Interviewer: The target is the TFA2 Winged helix domain-containing protein from Cyberlindnera fabianii.

Target sequence: MPFRIEDLPDYPSQYGNRAYPNSGTICTHAFDDLNRETTLAKAVDYLRETEGPVSEMELFTICTKDFDDRHKSNEQVMQMRTHLLLKYPYQVHFEKKFGQEPSCYFYKTAIPQRTSAALFTFLYNHNGKYVDINQLKDGWKGCLESILELAKVKNITVISDETRNEPVLVMYKSVHGEVKDTEESRDL

Starting minibinder: MSIVKFLFDLIDILLDIAEIVKEEIERAEEEDEEVAEKLKKIWEGLAKIIEALYELAEEEKKKEKKRR

The two are predicted to dock like this:
Amino acid sequence: MPFRIEDLPDYPSQYGNRAYPNSGTICTHAFDDLNRETTLAKAVDYLRETEGPVSEMELFTICTKDFDDRHKSNEQVMQMRTHLLLKYPYQVHFEKKFGQEPSCYFYKTAIPQRTSAALFTFLYNHNGKYVDINQLKDGWKGCLESILELAKVKNITVISDETRNEPVLVMYKSVHGEVKDTEESRDL
Amino acid sequence: MSIVKFLFDLIDILLDIAEIVKEEIERAEEEDEEVAEKLKKIWEGLAKIIEALYELAEEEKKKEKKRR
Repeated sequence: MPFRIEDLPDYPSQYGNRAYPNSGTICTHAFDDLNRETTLAKAVDYLRETEGPVSEMELFTICTKDFDDRHKSNEQVMQMRTHLLLKYPYQVHFEKKFGQEPSCYFYKTAIPQRTSAALFTFLYNHNGKYVDINQLKDGWKGCLESILELAKVKNITVISDETRNEPVLVMYKSVHGEVKDTEESRDL
Repeated sequence: MSIVKFLFDLIDILLDIAEIVKEEIERAEEEDEEVAEKLKKIWEGLAKIIEALYELAEEEKKKEKKRR
């Protein structure tokens, strides 16, 4: 299905041409001082849940849908970009594109590919060291499942919290033969 | 070009640079912690400059609104 009605933005009469009566109220913007912190947190949550690229216009639409958007402009988009990247530099990655492809935001994860192969490579590169599962799974819903599946077939130790019985640490440790399958071909 | 447009154009450029610096910090943390720490200080300096430019842009935007 190439088109769905729920994917359309709200029509301009509600957002693009709202009249401001002479009351000092209510037409607020998503990134004003009052609303900015909540709006940016919503943006980060949306990126975290999406587990993939989110175009700048899509993120802007999510952030502004409940606010007056008659000032949709490069300045408003720059307000979002500026505040998001300065407040969440370690959680948010921005890829600026030139030309026709949209610029996109990503939630930064320890394992950006979100695959079991990349997870194993990460653990292999941390051979013999425990890694915090909460850090690994941030931004990747399938991470714990992938860890447990890898532990069935690789020399991976998972340590659980005694109180909650939740996995909290994971370590890959090479055994002599396993690591040497490729590096010891010269010894054979 | 209005001063507001100039300031936001400058912020745009500096944000691009800040993202590049951030990517190099991530790369350096695995190879050379001393370089990574220096790059973090550079990023922090960029962030302060960007914040100041943004505040100035908002002040100038208000002045333009009042003059109309």

Designer: Every structure and binding effect here comes from computation rather than experiment.

Interviewer: Is predicted binding gained or reduced with the binder edits V4→I and E37→K?

Designer: Reduced. In helix 1, position 4 only grazes the target's E75 as either valine or isoleucine. In helix 2, position 37 has no lasting target contact with either charge. The contacts don't explain the loss, and the starting design remains the parent, the best so far.

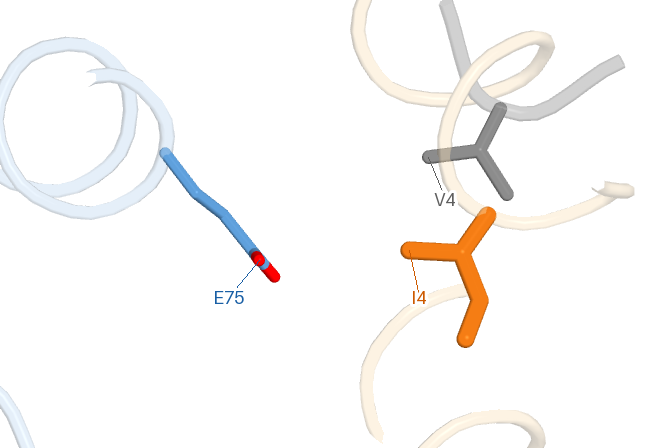
V4→I beside the target's E75, with the old side chain gray, the new one orange and target residues blue. In every panel, a dashed line is a polar contact in that particular model; the description keeps to bonds found in a majority of the models.

Interviewer: Is the variant with E26→D and A47→V predicted to bind less well than the parent?

Designer: Yes, much weaker binding is predicted. The shorter aspartate in helix 1 keeps the salt bridge to the target's K108, and V47 in helix 2 settles against the target's L86, which alanine hardly reaches. The binder's F8 gains the target's Q79, while its E23 loses the target's H93. None of this clearly accounts for so large a drop.

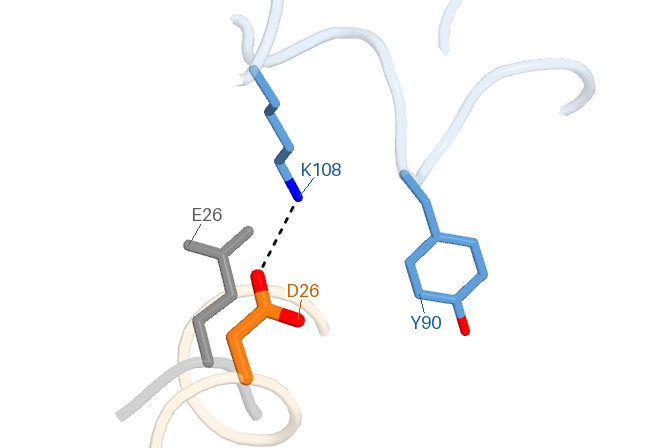
E26→D with the target's Y90 and K108.

Interviewer: Gain, loss or no change from L15→I with K22→Q?

Designer: A large predicted loss, with no reliable bound structure. In the parent's helix 1, L15 rests against the target's R81, T82 and L85, while K22 touches the target's P89 and hydrogen-bonds to the backbone of P89 and V92. Isoleucine branches closer to the backbone and may fit poorly, and glutamine is shorter than lysine and uncharged. Either could contribute.

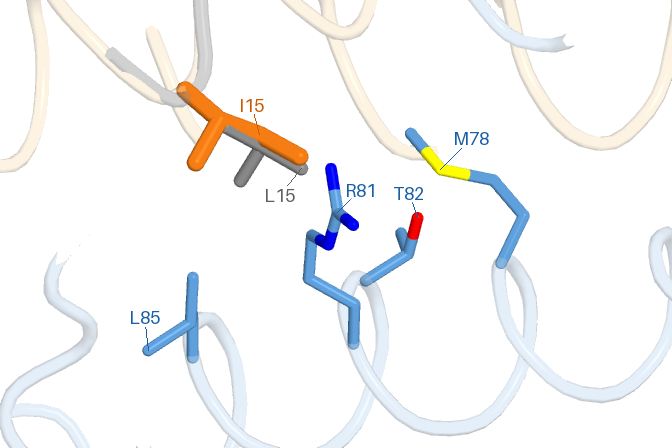
L15→I among the target's M78, R81, T82 and L85.

Interviewer: Should L15→I with Y54→S be avoided?

Designer: Yes, predicted binding drops sharply, and the binder's placement is uncertain. The parent's Y54, in helix 2, lies across the target's Q79, T82 and H83 and hydrogen-bonds to H83. Serine keeps a hydroxyl but lacks the ring's reach and surface. With L15 also changed, the pair probably disturbs both helices' hold on the target helix.

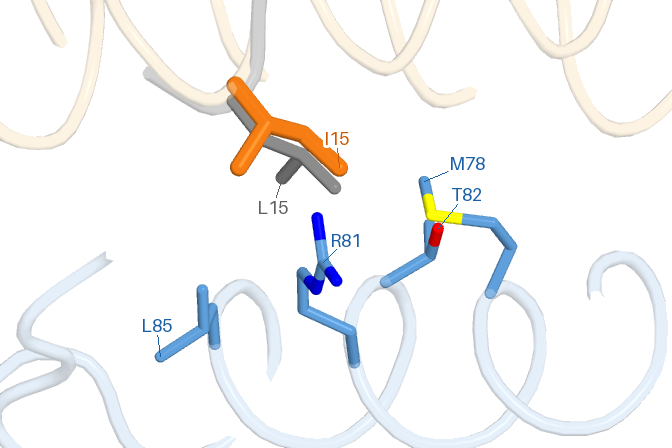
L15→I laid onto the parent's pose, near the target's R81, T82 and L85.

Interviewer: Where does E19→N with W43→F stand relative to the parent?

Designer: Far behind in predicted binding, without a trustworthy pose. The parent's E19, in helix 1, touches the target's L85 and hydrogen-bonds to the backbone of its strand residue F94. W43, in helix 2, leans on the target's P89. Both replacements are smaller and may fall short of those partners.

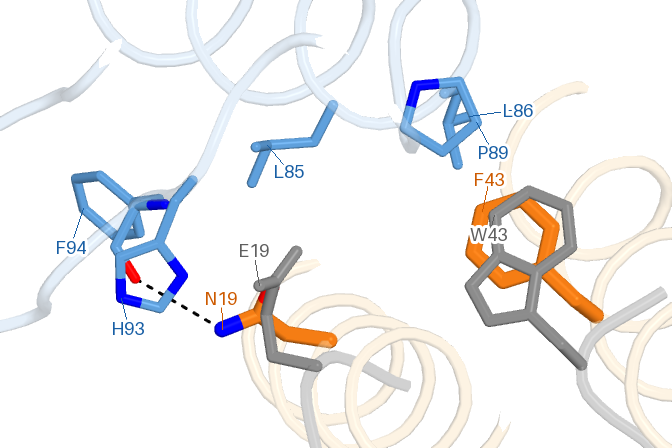
E19→N and W43→F with the target's L85, L86, P89, H93 and F94.

Interviewer: Is predicted binding gained or reduced with L15→Y and E58→R?

Designer: Greatly reduced, and no dependable complex emerges. Tyrosine may be too bulky for leucine's place against the target's R81, T82 and L85. In helix 2, arginine reverses the charge of a glutamate that hydrogen-bonds to the target's Q79.

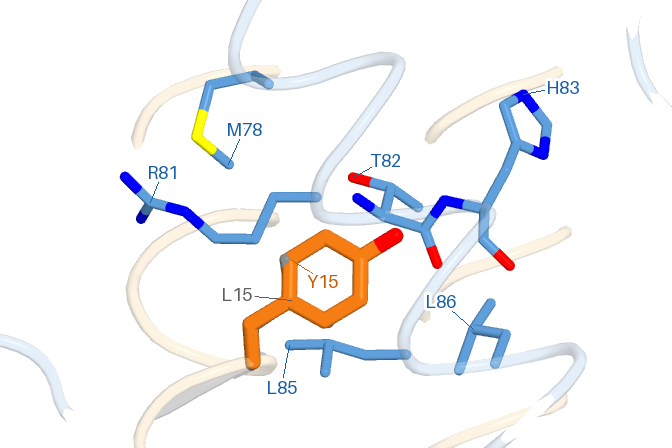
L15→Y laid onto the parent's pose, near the target's R81, T82, L85 and L86.

Interviewer: Is the variant with L15→Y and E58→D expected to bind less well than the parent?

Designer: Yes, far weaker binding is predicted, again with an unresolved pose. Keeping the negative charge at binder position 58 doesn't rescue the variant. That casts suspicion on the shared tyrosine, although aspartate might also be too short to reach the target's Q79.

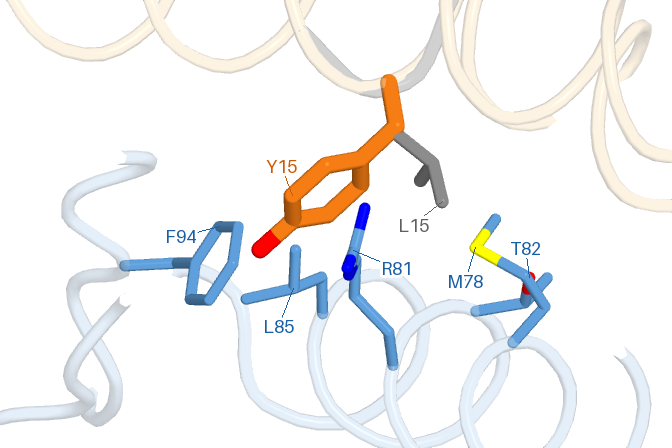
L15→Y laid onto the parent's pose, with the target's R81, T82, L85 and F94.

Interviewer: Gain, loss or no change from E26→A with I50→M?

Designer: A large computed loss, with no convincing placement. Alanine cannot form E26's salt bridge with the target's K108. In helix 2, flexible methionine replaces a compact isoleucine nestled against the target's L86, which may loosen that hydrophobic contact. The effects can't be separated.

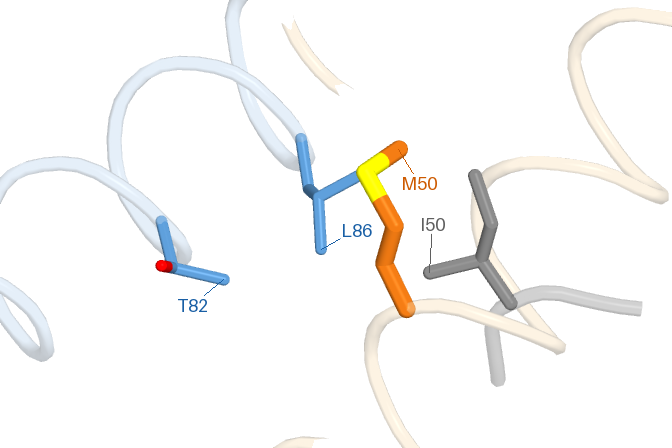
I50→M beside the target's T82 and L86.

Interviewer: Should V4→T with L15→S be avoided?

Designer: Yes, expected binding falls steeply, and the pose is unreliable. The binder's V4 only brushes the target's E75, so position 15 is the likelier cause. Small, polar serine would leave uncovered much of the surface that leucine buries on the target's R81, T82 and L85.

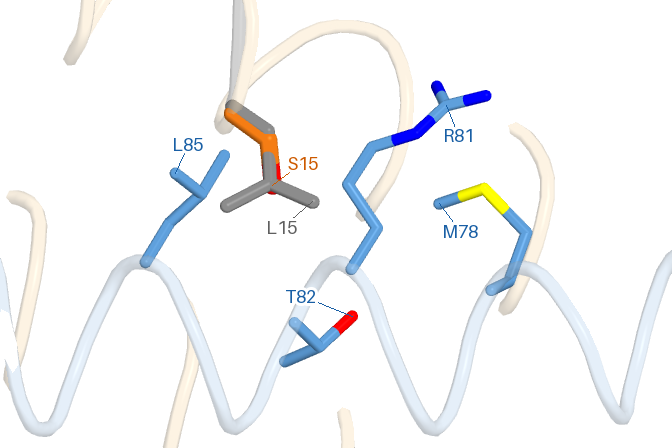
L15→S laid onto the parent's pose, near the target's R81, T82 and L85.

Interviewer: Where does D12→Y with L15→D stand against the parent?

Designer: Far behind by prediction, with no credible bound arrangement. The parent's D12, in helix 1, touches the target's M78 and forms salt bridges with its R81 and K96. Tyrosine gives up that charge. Aspartate at 15 brings one back, but in leucine's place beside the target's L85, where shedding its water is probably costly.

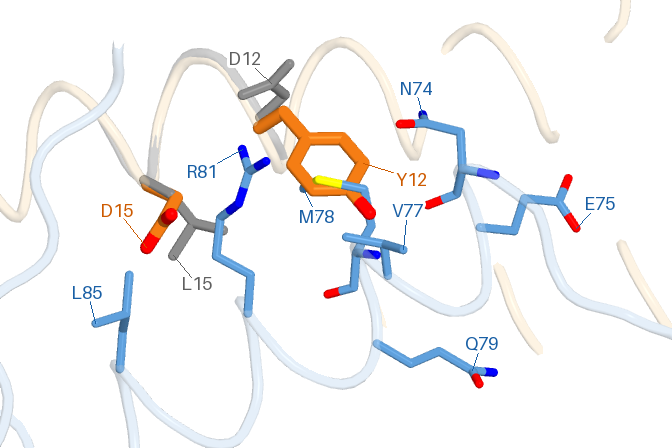
D12→Y and L15→D laid onto the parent's pose, near the target's M78, R81 and L85.

Interviewer: Is predicted binding gained or reduced with E19→Q and K22→A?

Designer: Gained, so this variant becomes the parent. Glutamine has glutamate's length, keeps the contact with the target's L85 and the hydrogen bond to its F94 backbone, and now also lies against F94. Alanine gives up lysine's backbone hydrogen bonds and only skims the target's P89 and Y90.

The pose shifts. The binder's I11, E26 and W43 gain packing on the target's M78, Y90 and L86, respectively. Its D16 and E23 lose packing on the target's K96 and H93, and its Y54 loses the hydrogen bond to H83. A neutral amide may suit the strand edge, since it can both donate and accept hydrogen bonds, but neither edit can be credited alone.

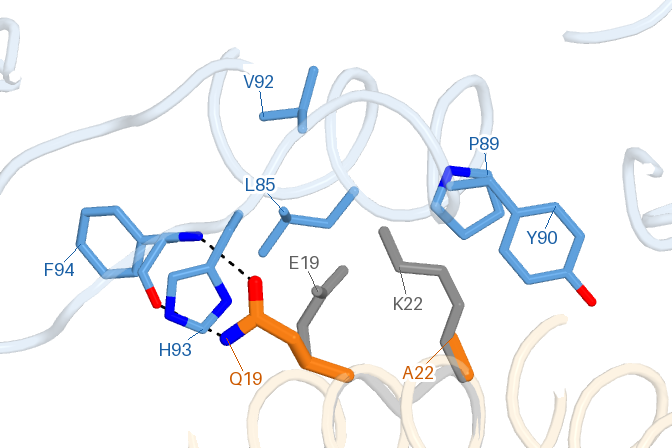
E19→Q and K22→A with the target's L85, P89, Y90 and F94, the old binder laid onto the new pose.

Interviewer: Is the variant with D12→E and D16→G predicted to bind less well than the parent?

Designer: No, better binding is predicted, and this becomes the parent, carrying Q19 and A22 along. E12 keeps the salt bridges to the target's R81 and K96 but no longer rests on M78. Glycine at 16, also in helix 1, gives up a salt bridge to K96 and makes no stable contact.

The pose moves again: the binder's I11 leaves the target's M78, and its E58 no longer sits near the target's like-charged E75. Relief of that repulsion may help, as may glutamate's longer reach.

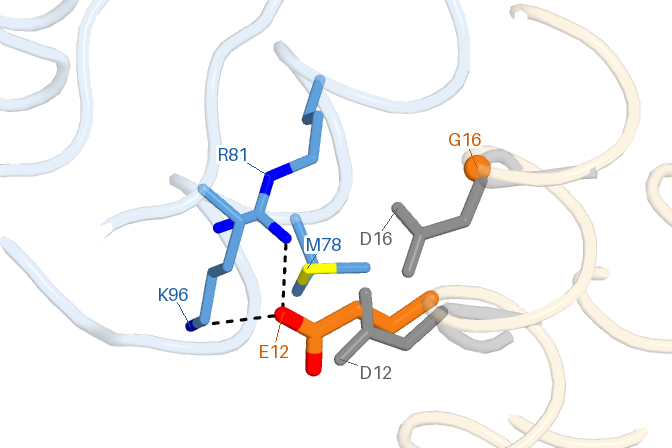
D12→E and D16→G with the target's M78, R81 and K96.

Interviewer: Gain, loss or no change from A22→Y with K61→G?

Designer: Essentially no predicted change, so the parent stays. A22 by now sits against the target's Y90, and tyrosine covers P89 as well, but the binder's I25 and E26 lose their packing on Y90. Glycine in helix 2 removes K61's salt bridge with the target's E75, while the binder's Y54 regains its packing and hydrogen bond with the target's H83. These changes may roughly cancel.

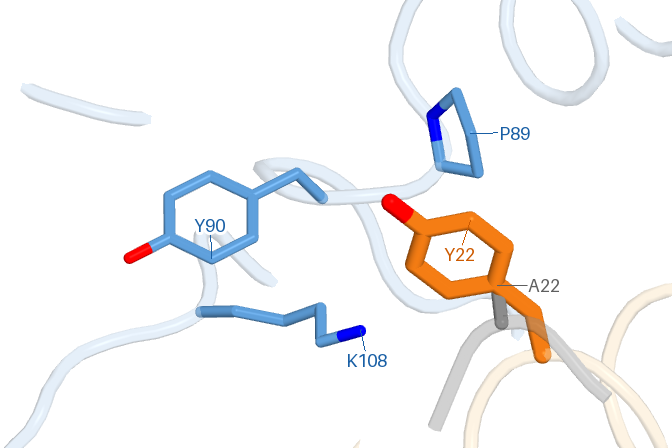
A22→Y with the target's P89, Y90 and K108.

Interviewer: Should E12→Y with E26→Q be avoided?

Designer: Yes, predicted binding drops. Tyrosine lies against the target's M78 and R81 but forfeits the salt bridges to R81 and K96. Glutamine stays on the target's Y90 and hydrogen-bonds to its backbone, but loses the salt bridge to K108. The binder's F8 also leaves the target's E75. The new contacts apparently don't repay the lost charge pairing.

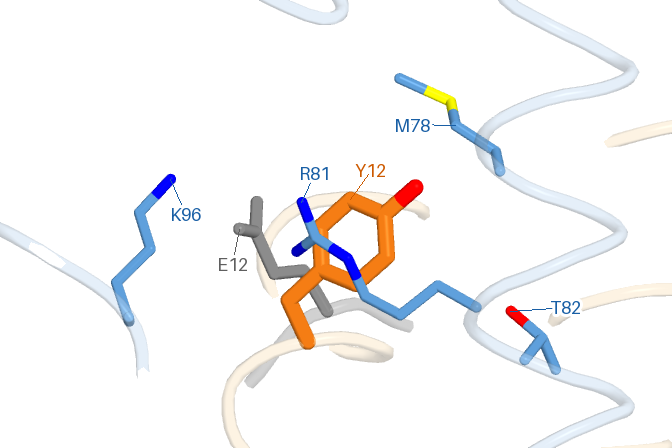
E12→Y among the target's M78, R81, T82 and K96.

Interviewer: Where does F8→M with E26→L stand relative to the parent?

Designer: About level in predicted binding, and the parent is kept. In helix 1, methionine retains phenylalanine's contact with the target's M78 but not E75. Leucine holds on to the target's Y90 without the K108 salt bridge. The pose shifts, and the binder's Y54 trades packing on the target's Q79 for hydrogen bonds to T82 and the M78 backbone. The K108 bridge therefore seems dispensable, at least in this combination.

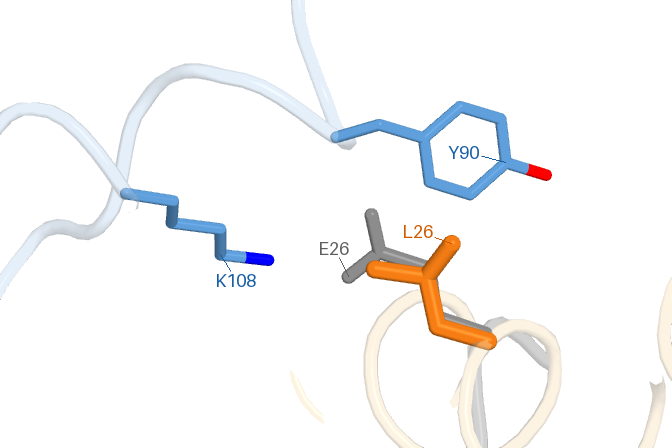
E26→L with the target's Y90 and K108, the old binder laid onto the new pose.

Interviewer: Is predicted binding gained or reduced with Q19→M and W43→I?

Designer: Sharply reduced, leaving the pose in doubt. The parent's Q19 lies against the target's H93 and F94, hydrogen-bonding to H93 and the F94 backbone. Methionine is similar in length but lacks the amide for those bonds. Isoleucine probably cannot span the target's L86 and P89 as tryptophan's broad ring does.

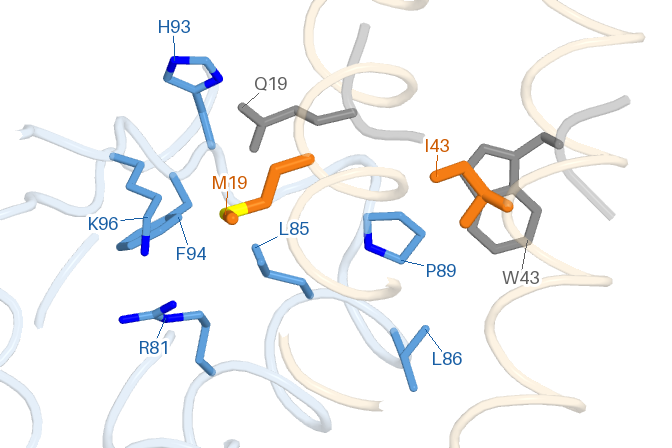
Q19→M and W43→I with the target's L86, P89, H93 and F94.

Interviewer: Is the variant with E12→S and Q19→N expected to bind less well than the parent?

Designer: Yes, far weaker binding is predicted, with no secure placement. Serine lacks the charge to pair with the target's R81 and K96. Asparagine keeps the amide but is a carbon shorter, so it may miss the target's H93 and F94.

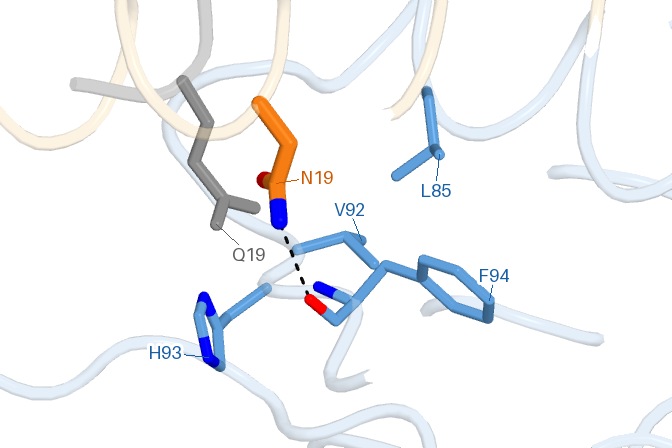
Q19→N near the target's L85, V92, H93 and F94.

Interviewer: Gain, loss or no change from E12→A with L15→I?

Designer: A large predicted loss, and no reliable complex. Alanine removes the charge facing the target's R81 and K96, while isoleucine reshapes a side chain that in this parent touches the target's R81, T82, L85 and L86. Both plausibly hurt.

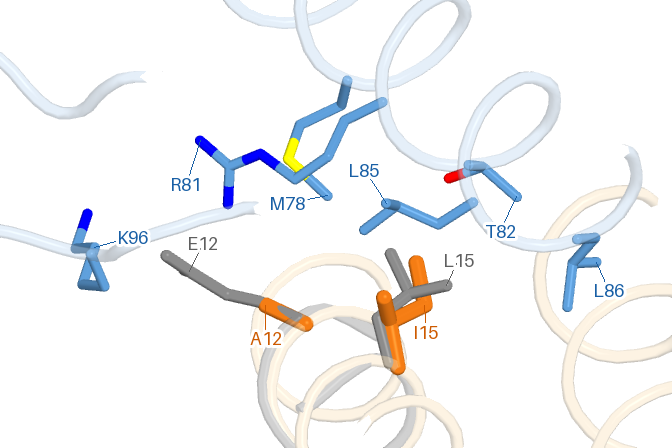
L15→I and E12→A laid onto the parent's pose, near the target's R81, L85, L86 and K96.

Interviewer: Which design comes out best overall?

Designer: The one carrying D12→E, D16→G, E19→Q and K22→A. It is predicted to bind far better than the start, with a confidently modelled interface.

Its sequence is: MSIVKFLFDLIEILLGIAQIVAEEIERAEEEDEEVAEKLKKIWEGLAKIIEALYELAEEEKKKEKKRR

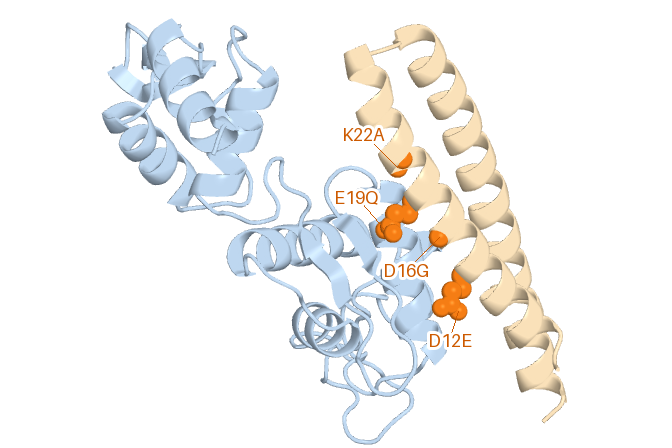
The whole final complex, with the target pale blue, the binder pale orange and the side chains that differ from the start as orange spheres.

Interviewer: What does this target want from a binder?

Designer: The predictions favor leucine at binder position 15, against the target's R81, T82, L85 and L86. They favor an acid at 12 for the target's R81 and K96, and a long polar side chain at 19 for its H93 and F94, with glutamate and glutamine, respectively, in the best design. In helix 2, they support keeping the large or hydrophobic W43, I50 and Y54 over the target's surface from Q79 to P89.

There is more latitude at binder positions 8, 16 and 61, and around the target's Y90, where alanine or tyrosine at 22 and glutamate or leucine at 26 appear in comparable designs. The predictions argue against replacing L15, removing the charge at 12, shortening 19 or making it nonpolar, and shrinking W43 or Y54. Because every edit comes with a partner, these preferences are inferences, best supported where the same pattern recurs.